Fitting an antibody Fv to 8-oxo-dGTP diphosphatase

The target is 8-oxo-dGTP diphosphatase from Candidatus Woykebacteria. The site is made mostly of loops and strands, with acidic, basic and nonpolar side chains mixed together.

Target sequence: MENLKKQITIVLGCLIKDQKVLLDQRNEPECPDAHLKWELPGGKIEFGETPTQAIEREFLEETGIKVRAKKVINYARSSVWDYEWGQNHVNVFAFECEYIGESEFPLDHRIEKIAWVDLTKLKELPTLPGTVETVTICAGKP

The binder is an antibody Fv with a heavy chain (HC) and a light chain (LC). Numbering is sequential along each chain, not by an antibody scheme.

Starting design: VH: EVQLQQSGPELVKPGASVKISCKASGYDLTSDDINWMKQSPEKSLEWIGEINLDNGIATDNQKFKAKATLTVDKSSSTAYMQLKSLTSEDSAVYYCARDHLKYWGQGTSVTVSS VL: DIVLTQSPASLAVSLGQRATISCRASESLIKNKYNYLQWYQQKPGQPPKVLIYAASILASGVPARFSGSGSGTDFSLNIHPVEEDDIAMYFCQQGKRLPFTFGGGTKLEIK

In silico complex, binder last:
Amino acid sequence: MENLKKQITIVLGCLIKDQKVLLDQRNEPECPDAHLKWELPGGKIEFGETPTQAIEREFLEETGIKVRAKKVINYARSSVWDYEWGQNHVNVFAFECEYIGESEFPLDHRIEKIAWVDLTKLKELPTLPGTVETVTICAGKP
Amino acid sequence: EVQLQQSGPELVKPGASVKISCKASGYDLTSDDINWMKQSPEKSLEWIGEINLDNGIATDNQKFKAKATLTVDKSSSTAYMQLKSLTSEDSAVYYCARDHLKYWGQGTSVTVSS
Amino acid sequence: DIVLTQSPASLAVSLGQRATISCRASESLIKNKYNYLQWYQQKPGQPPKVLIYAASILASGVPARFSGSGSGTDFSLNIHPVEEDDIAMYFCQQGKRLPFTFGGGTKLEIK
């Protein structure tokens, strides 16, 4: 039996306020490469959603913060992740986001922490691949 | 609309195995974990484990690791739980649930009798 | 594992009166400033239905006579006024960390 191959699209939101970026820390002990790594809020585009609808929904669900998606960040990327069932080809787009409010936080056990991280301290964190690059572009730094 | 449809009741003999299905339908929910719970008579609910419909990665409650095996069929958006080496203590209603245990299937009754 | 202790195990309340159910956790359920505690209602032959999440947030479609309070390790579900439709089992559940755990349940009856 050949391994299954799947392709999905993930959208991420980059919200920078007062020289800090909002990140979450994954709680996925069954996935060592991702466990306790920091990432931009985001998730899978659901059927029928536009990319901006997806990130506005995911950002609120993960952080309790309402954002408006602005322009796409010029750093689209792809990776293939290997699993026991086969391979998952993940396409990633990120958006600059604007703060518009807060609401109640949905309860997702897969998020260990949510924090505003000082841009000058970002490289000191263990992050998922592409996180630092995406934030750097969002902040307007080379 | 979101629905989780579980397979029907099972009446089985001690020592047998049973495989319970949980089919997700409606809005595309394959990125969410399917959680499994056991509810035996006169006992509280117990969490058995969770499995991601997208990638098939499971996290099991250590208490049930030898008893239950969680799998998925990605093409049909269906999660499965296999219970093995059944005893009368495994007689219970088993539920699947998603979205942080917000949406629950209708339950599958498993009765183990001689 | 996080142990949730519910009390009382059963409760009989007159129509229109107040029912209060307690849930105590063996450790704080606070993560990221939120309490990871839910309340469920389960009627005979039915799956559990969420009433309250994050200790105090009323789930969509749930009547306002249900409310949740508490923080950290001590939580309460309050039903006022109690109606006949509220005859059910009630469970608390923590979602802070795996394994998820449930309280032992409280049976609510009308006397």

Every structure and binding outcome here is a model's prediction, not a measurement. Each mutant is built from the best design so far, the incumbent, and compared with it.

HC G56V ranks better than the start and becomes the incumbent. The glycine has no lasting contact, whereas valine rests against target Trp85, and HC Lys74 gains contact with target Lys6. A small nonpolar side chain probably helps by covering part of the tryptophan ring.

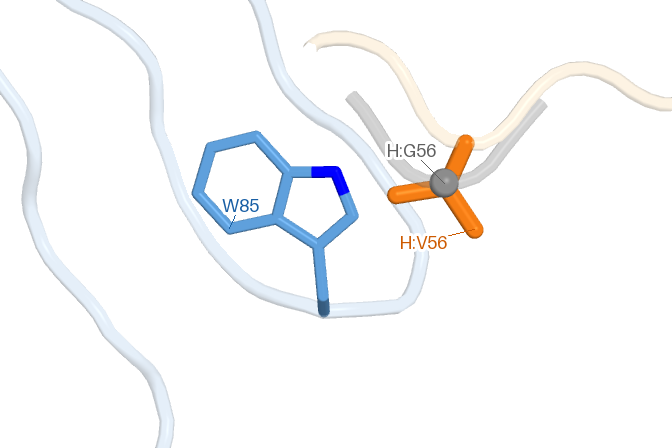
HC G56V beside target Trp85, with the old side chain in gray, the new one in orange and the target in blue. Throughout, dashed lines are the polar contacts of just the one model drawn; the text counts only contacts that most of the models share.

With HC D54E and LC K31S/Q38D, the modelled interface deteriorates sharply. In the incumbent, HC Asp54 forms a salt bridge with target Lys44, LC Lys31 hydrogen-bonds to the target's Ile111 backbone, and LC Gln38 grazes target Leu107. The mutant cannot be placed reliably, so its new contacts are unknown.

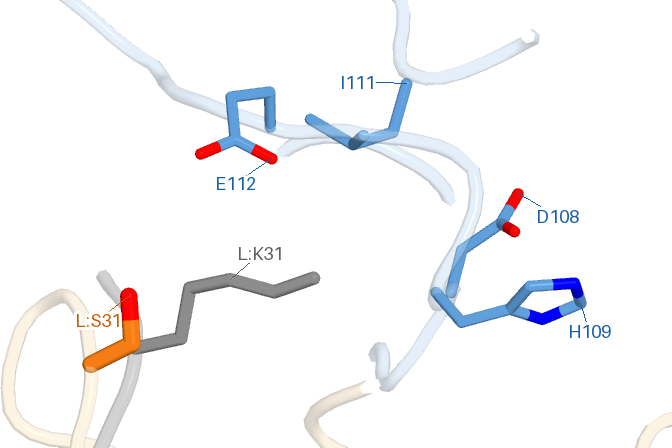
LC K31S laid onto the incumbent's pose, near target Asp108, His109, Ile111 and Glu112.

HC S31N/D54F/N55I with LC Y34K ranks far worse, and its position on the target is uncertain. It removes the acid paired with target Lys44 and changes the side chains lying against target Tyr83 and Leu107. Any of these losses could contribute.

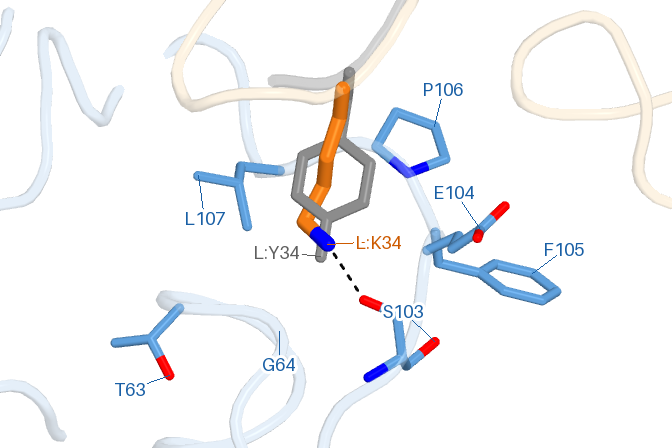
LC Y34K with target Thr63, Glu104 and Leu107.

HC D33N/T59K with LC L98R/F100L is far less likely to bind, by the model, which finds no dependable arrangement. The replacements neutralize the HC Asp33 that pairs with target Arg110 and alter both LC residues against target His109. Adding positive charge near that arginine plausibly hurts too.

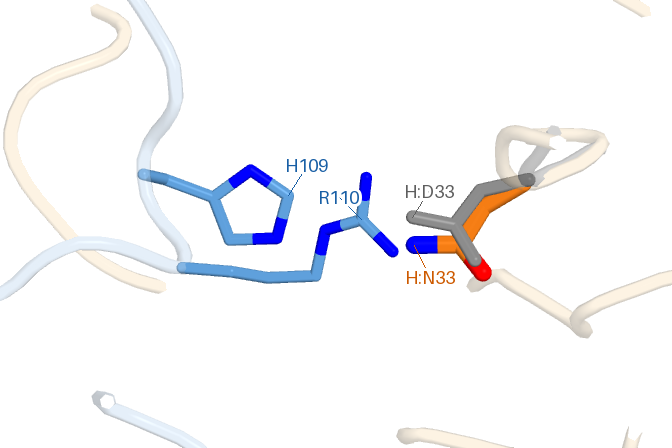
HC D33N laid onto the incumbent's pose, beside target His109 and Arg110.

The modelled interface improves with HC T30D/D54E/N55R/H100N, and all four replacements carry forward. HC Asp30 takes over the salt bridge to target Lys44, which threonine only brushes. The longer HC Glu54 instead hydrogen-bonds to target Tyr83 and Asn88, with a backbone hydrogen bond to Trp85. HC Arg55, replacing an asparagine against target Tyr83, pairs with target Glu28 and touches Cys31. HC position 100 keeps its contact with target Asp108. D54E also appears in an earlier losing mutant, so its value may depend on the accompanying changes.

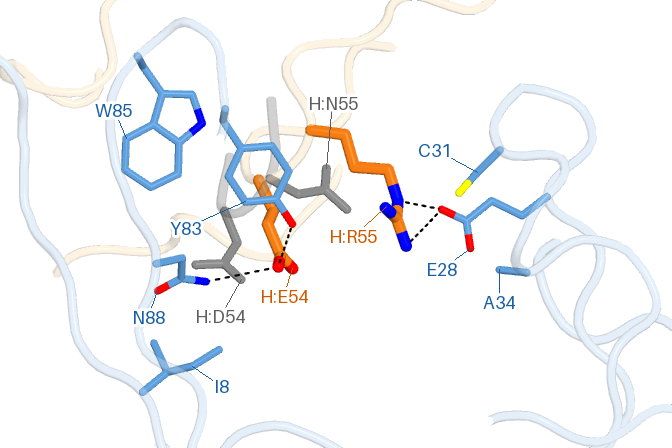
HC D54E/N55R among target Glu28, Cys31, Tyr83, Trp85 and Asn88.

HC E50G with LC Q38F/A54L/F100Y is computed to be strongly unfavorable, leaving no trustworthy complex to inspect. Glycine cannot reproduce HC Glu50's hydrogen bond to target His109 or its salt bridge to Arg110. The larger LC side chains might also crowd target Phe105, Pro106 and His109.

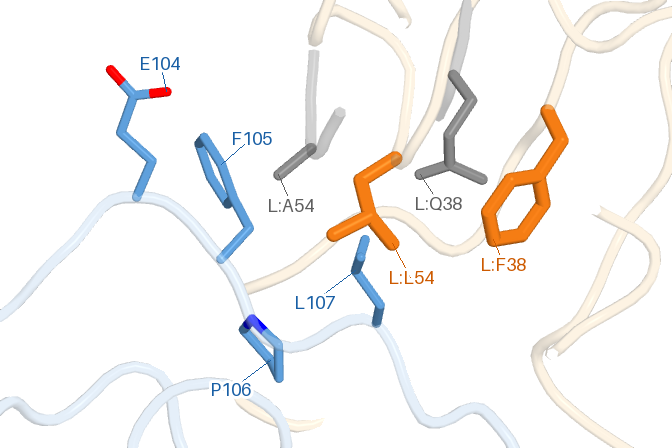
LC Q38F/A54L along target Glu104 through Leu107.

HC D30Y/E50N/T59H with LC L98Y also ranks far worse and has no clear placement. It strips away acids that pair with target Lys44 and Arg110, suggesting that these charges matter, although the bulkier residue beside target His109 could share the blame.

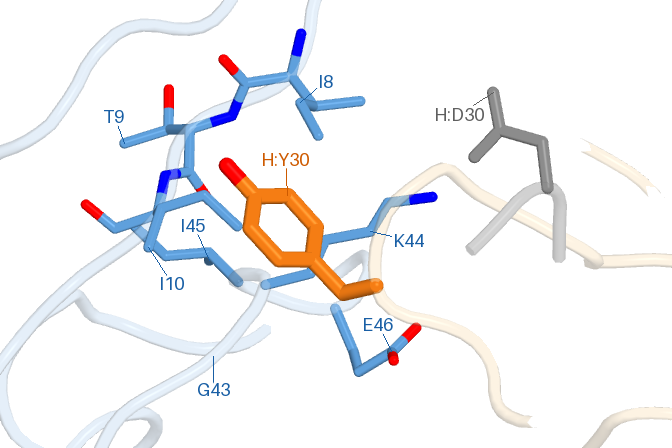
HC D30Y laid onto the incumbent's pose, near target Ile8, Lys44 and Glu46.

For HC D30N/D33S/R55A, the modelled interface deteriorates so far that the binder's position becomes uncertain. The old residues form salt bridges with target Lys44, Arg110 and Glu28, respectively, and none of the neutral replacements can do that.

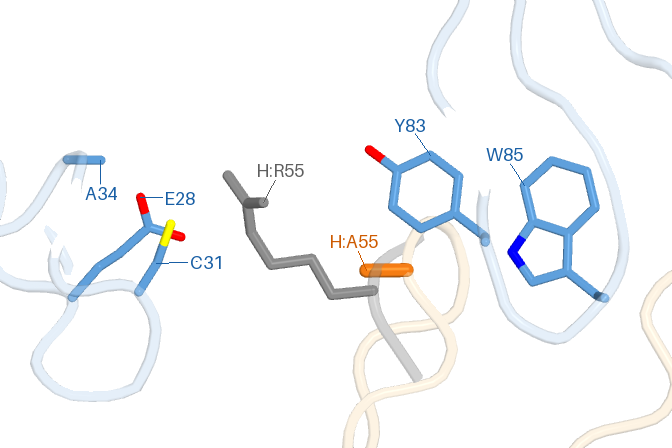
HC R55A with target Glu28, Cys31 and Tyr83.

HC D99K with LC Y34F/I57N is computed to be favorable and becomes the incumbent. HC Asp99 has no stable partner on the target, but lysine reaches target Glu46, despite coming near the like-charged Arg57. LC Phe34 gives up tyrosine's hydrogen bond to the target's Thr63 backbone while staying against Glu104 and Leu107. LC Asn57 still touches target Glu104, and LC Lys33 loses a salt bridge to target Glu102. The new charge pair is a plausible source of the gain, but it is not tested alone.

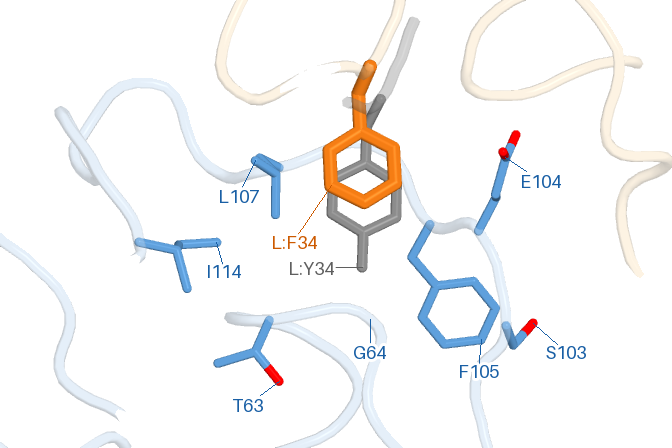
LC Y34F near target Thr63, Glu104 and Leu107.

By the model, HC D30V/I57K/N100H is much less likely to bind. HC Lys57 adds a hydrogen bond to the target's Glu30 backbone, and HC His100 reaches target Leu107, but valine forfeits the salt bridge to target Lys44. HC Glu50 also loses its bridge to target Arg110, and HC Glu54 leaves target Tyr83. The new contacts apparently cannot make up for these losses.

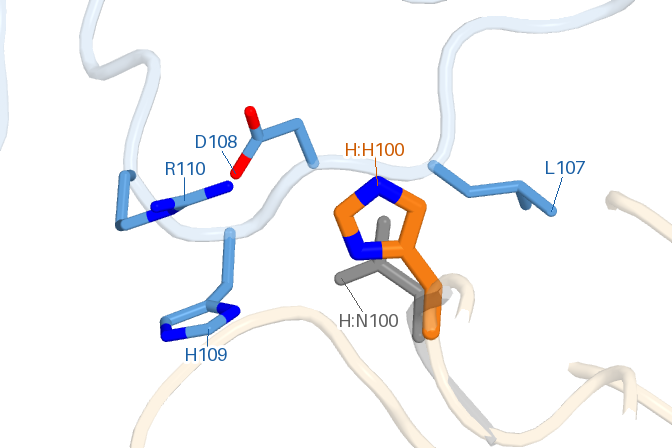
HC N100H beside target Leu107 through Arg110.

The single replacement HC D28L ranks far worse. Aspartate only skims target Lys44, and leucine makes no persistent contact. Negative charge near that lysine may help from a distance, but the contacts do not explain so large a drop.

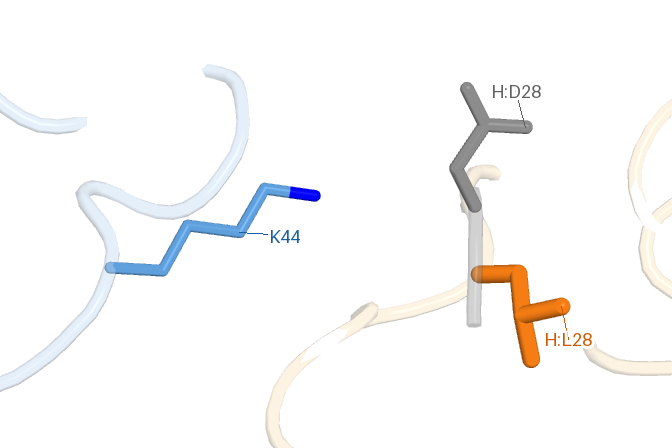
HC D28L and target Lys44.

HC D28N/N100G with LC Y53F is computed to be unfavorable. Glycine loses the contact with target Asp108, and the LC ring shifts from target Pro106 to Leu107. HC position 28 is again uncharged, and the salt bridge between HC Asp30 and target Lys44 disappears, which may account for part of the decline.

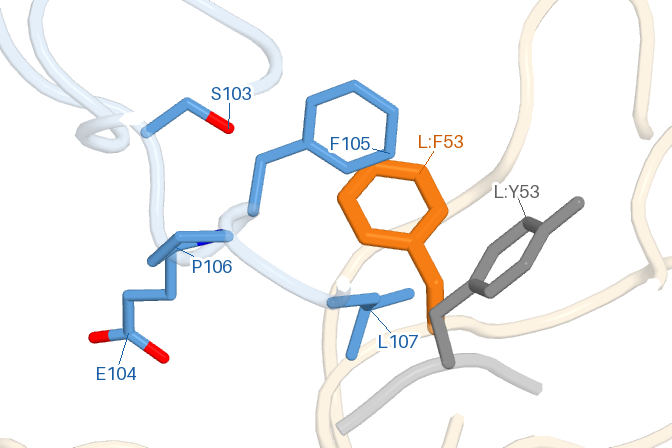
LC Y53F along target Ser103 through Leu107.

With HC D28E/D30E and LC N32G/F100Y, the modelled interface deteriorates greatly and no reliable placement emerges. Both HC acids keep their charge, so charge near target Lys44 is not enough. Their length may matter, as may removing LC Asn32, which hydrogen-bonds to the target backbone at Glu112 and Ile114, or adding a hydroxyl beside target His109.

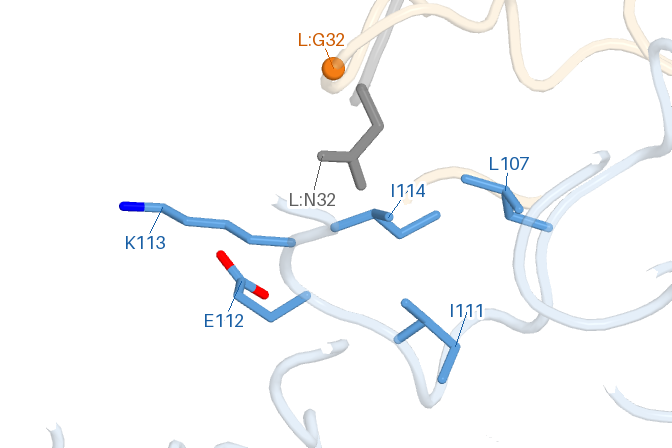
LC N32G laid onto the incumbent's pose, with target Leu107 and Ile111 through Ile114.

HC Y27F/E50D with LC Y36P/S56Y ranks far worse, again without a credible complex. HC Tyr27 loses the hydroxyl suited to its hydrogen bond with target Glu46, the acid serving target His109 and Arg110 gets shorter, and proline replaces a ring against target Leu107. These effects cannot be separated.

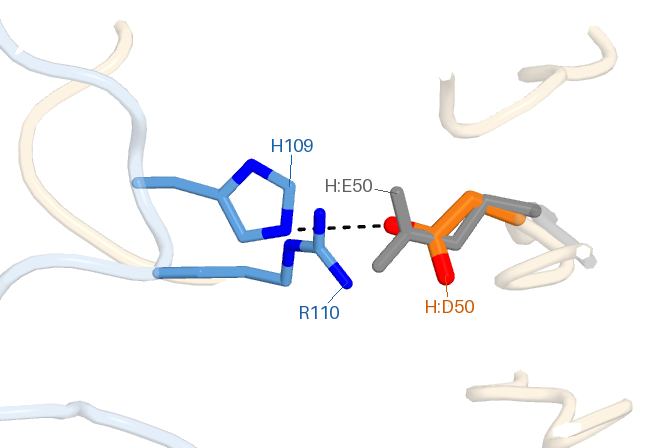
HC E50D beside target His109 and Arg110.

LC K33R ranks about the same, so the incumbent stays. Lysine has no consistent contact here, and arginine only brushes target Glu104, which fits an unchanged outcome.

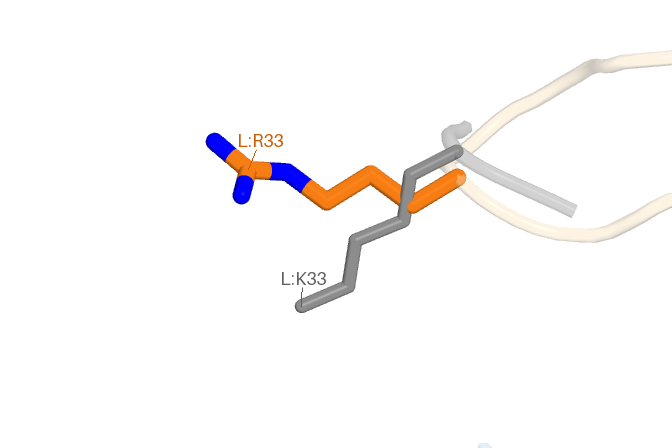
LC K33R, with no target residue close enough to draw.

HC L53T with LC K33R/Y53R/R97K is more likely to bind, by the model, and is kept. LC Arg53 trades tyrosine's contact with target Pro106 for a salt bridge to Glu104 and contact with Leu107. This time LC Arg33 pairs with target Glu102. Neither HC position 53 nor LC position 97 holds a target contact before or after, though HC Asn52 gains hydrogen bonds to target Glu28 and Glu30. LC Phe34 and Asn57 leave target Glu104, and HC Arg55 leaves target Tyr83. Matching the target's acids with arginines probably helps, but no single replacement can claim the gain.

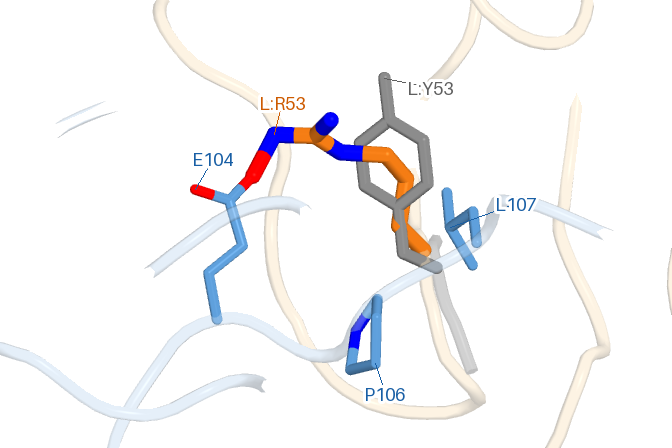
LC Y53R with target Glu104, Pro106 and Leu107.

HC N100Y ranks worse. Tyrosine keeps asparagine's contacts with target Leu107 and Asp108 and adds a hydrogen bond to Asp108. Contacts with target Tyr83 and Glu104 return, but HC Asn52 loses its hydrogen bonds and HC Ser31 leaves target Lys44. The larger ring may shift the binder, so that a local gain costs more elsewhere.

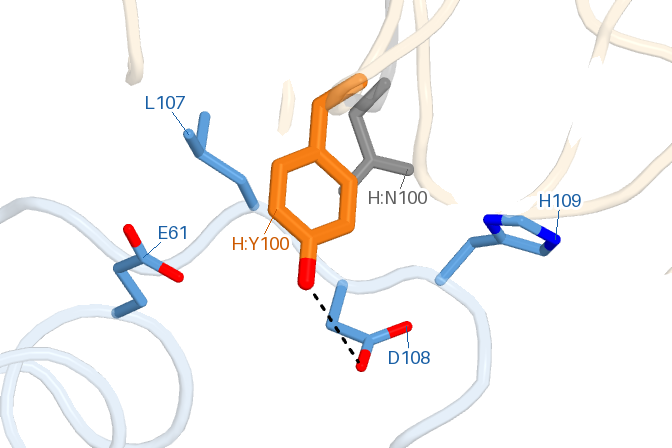
HC N100Y near target Glu61, Leu107, Asp108 and His109.

The best design overall carries HC T30D/L53T/D54E/N55R/G56V/D99K/H100N and LC K33R/Y34F/Y53R/I57N/R97K. It ranks far better than the start, and its interface is predicted with moderate confidence.

Final design: VH: EVQLQQSGPELVKPGASVKISCKASGYDLDSDDINWMKQSPEKSLEWIGEINTERVIATDNQKFKAKATLTVDKSSSTAYMQLKSLTSEDSAVYYCARKNLKYWGQGTSVTVSS VL: DIVLTQSPASLAVSLGQRATISCRASESLIKNRFNYLQWYQQKPGQPPKVLIRAASNLASGVPARFSGSGSGTDFSLNIHPVEEDDIAMYFCQQGKKLPFTFGGGTKLEIK

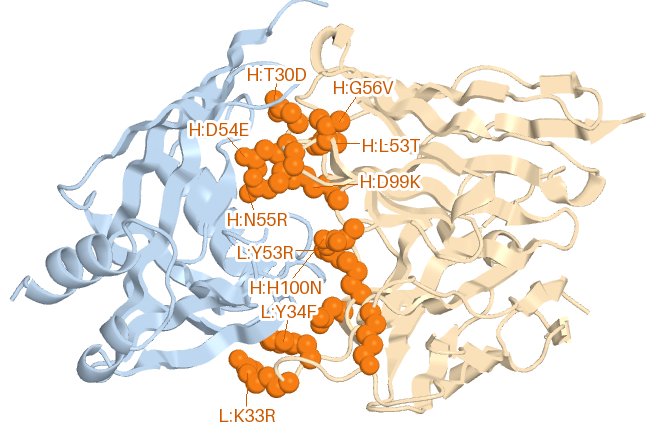
The whole final complex, with the target in pale blue, the binder in pale orange and side chains that differ from the start as orange spheres.

The predictions favor a binder that answers this target's charges one patch at a time, although most of the evidence comes from combined replacements. Acids fit at HC 30 for target Lys44 and at HC 33 and 50 for target Arg110, with HC Asp28 left in place. Long basic side chains fit at HC 55, HC 99, LC 33 and LC 53, facing target Glu28, Glu46, Glu102 and Glu104, respectively.

Around those pairs, the model favors valine at HC 56 against target Trp85, glutamate at HC 54 bonding to target Tyr83, and LC Lys31 and Asn32 bonding to the target backbone. Aromatic rings at LC 34 and 36 cover target Phe105 through Leu107, while nonpolar LC Leu98 and Phe100 meet target His109. The predictions argue against neutralizing the HC acids that face target Lys44 and Arg110, putting tyrosine at HC 100, or adding a local contact at the expense of established polar ones.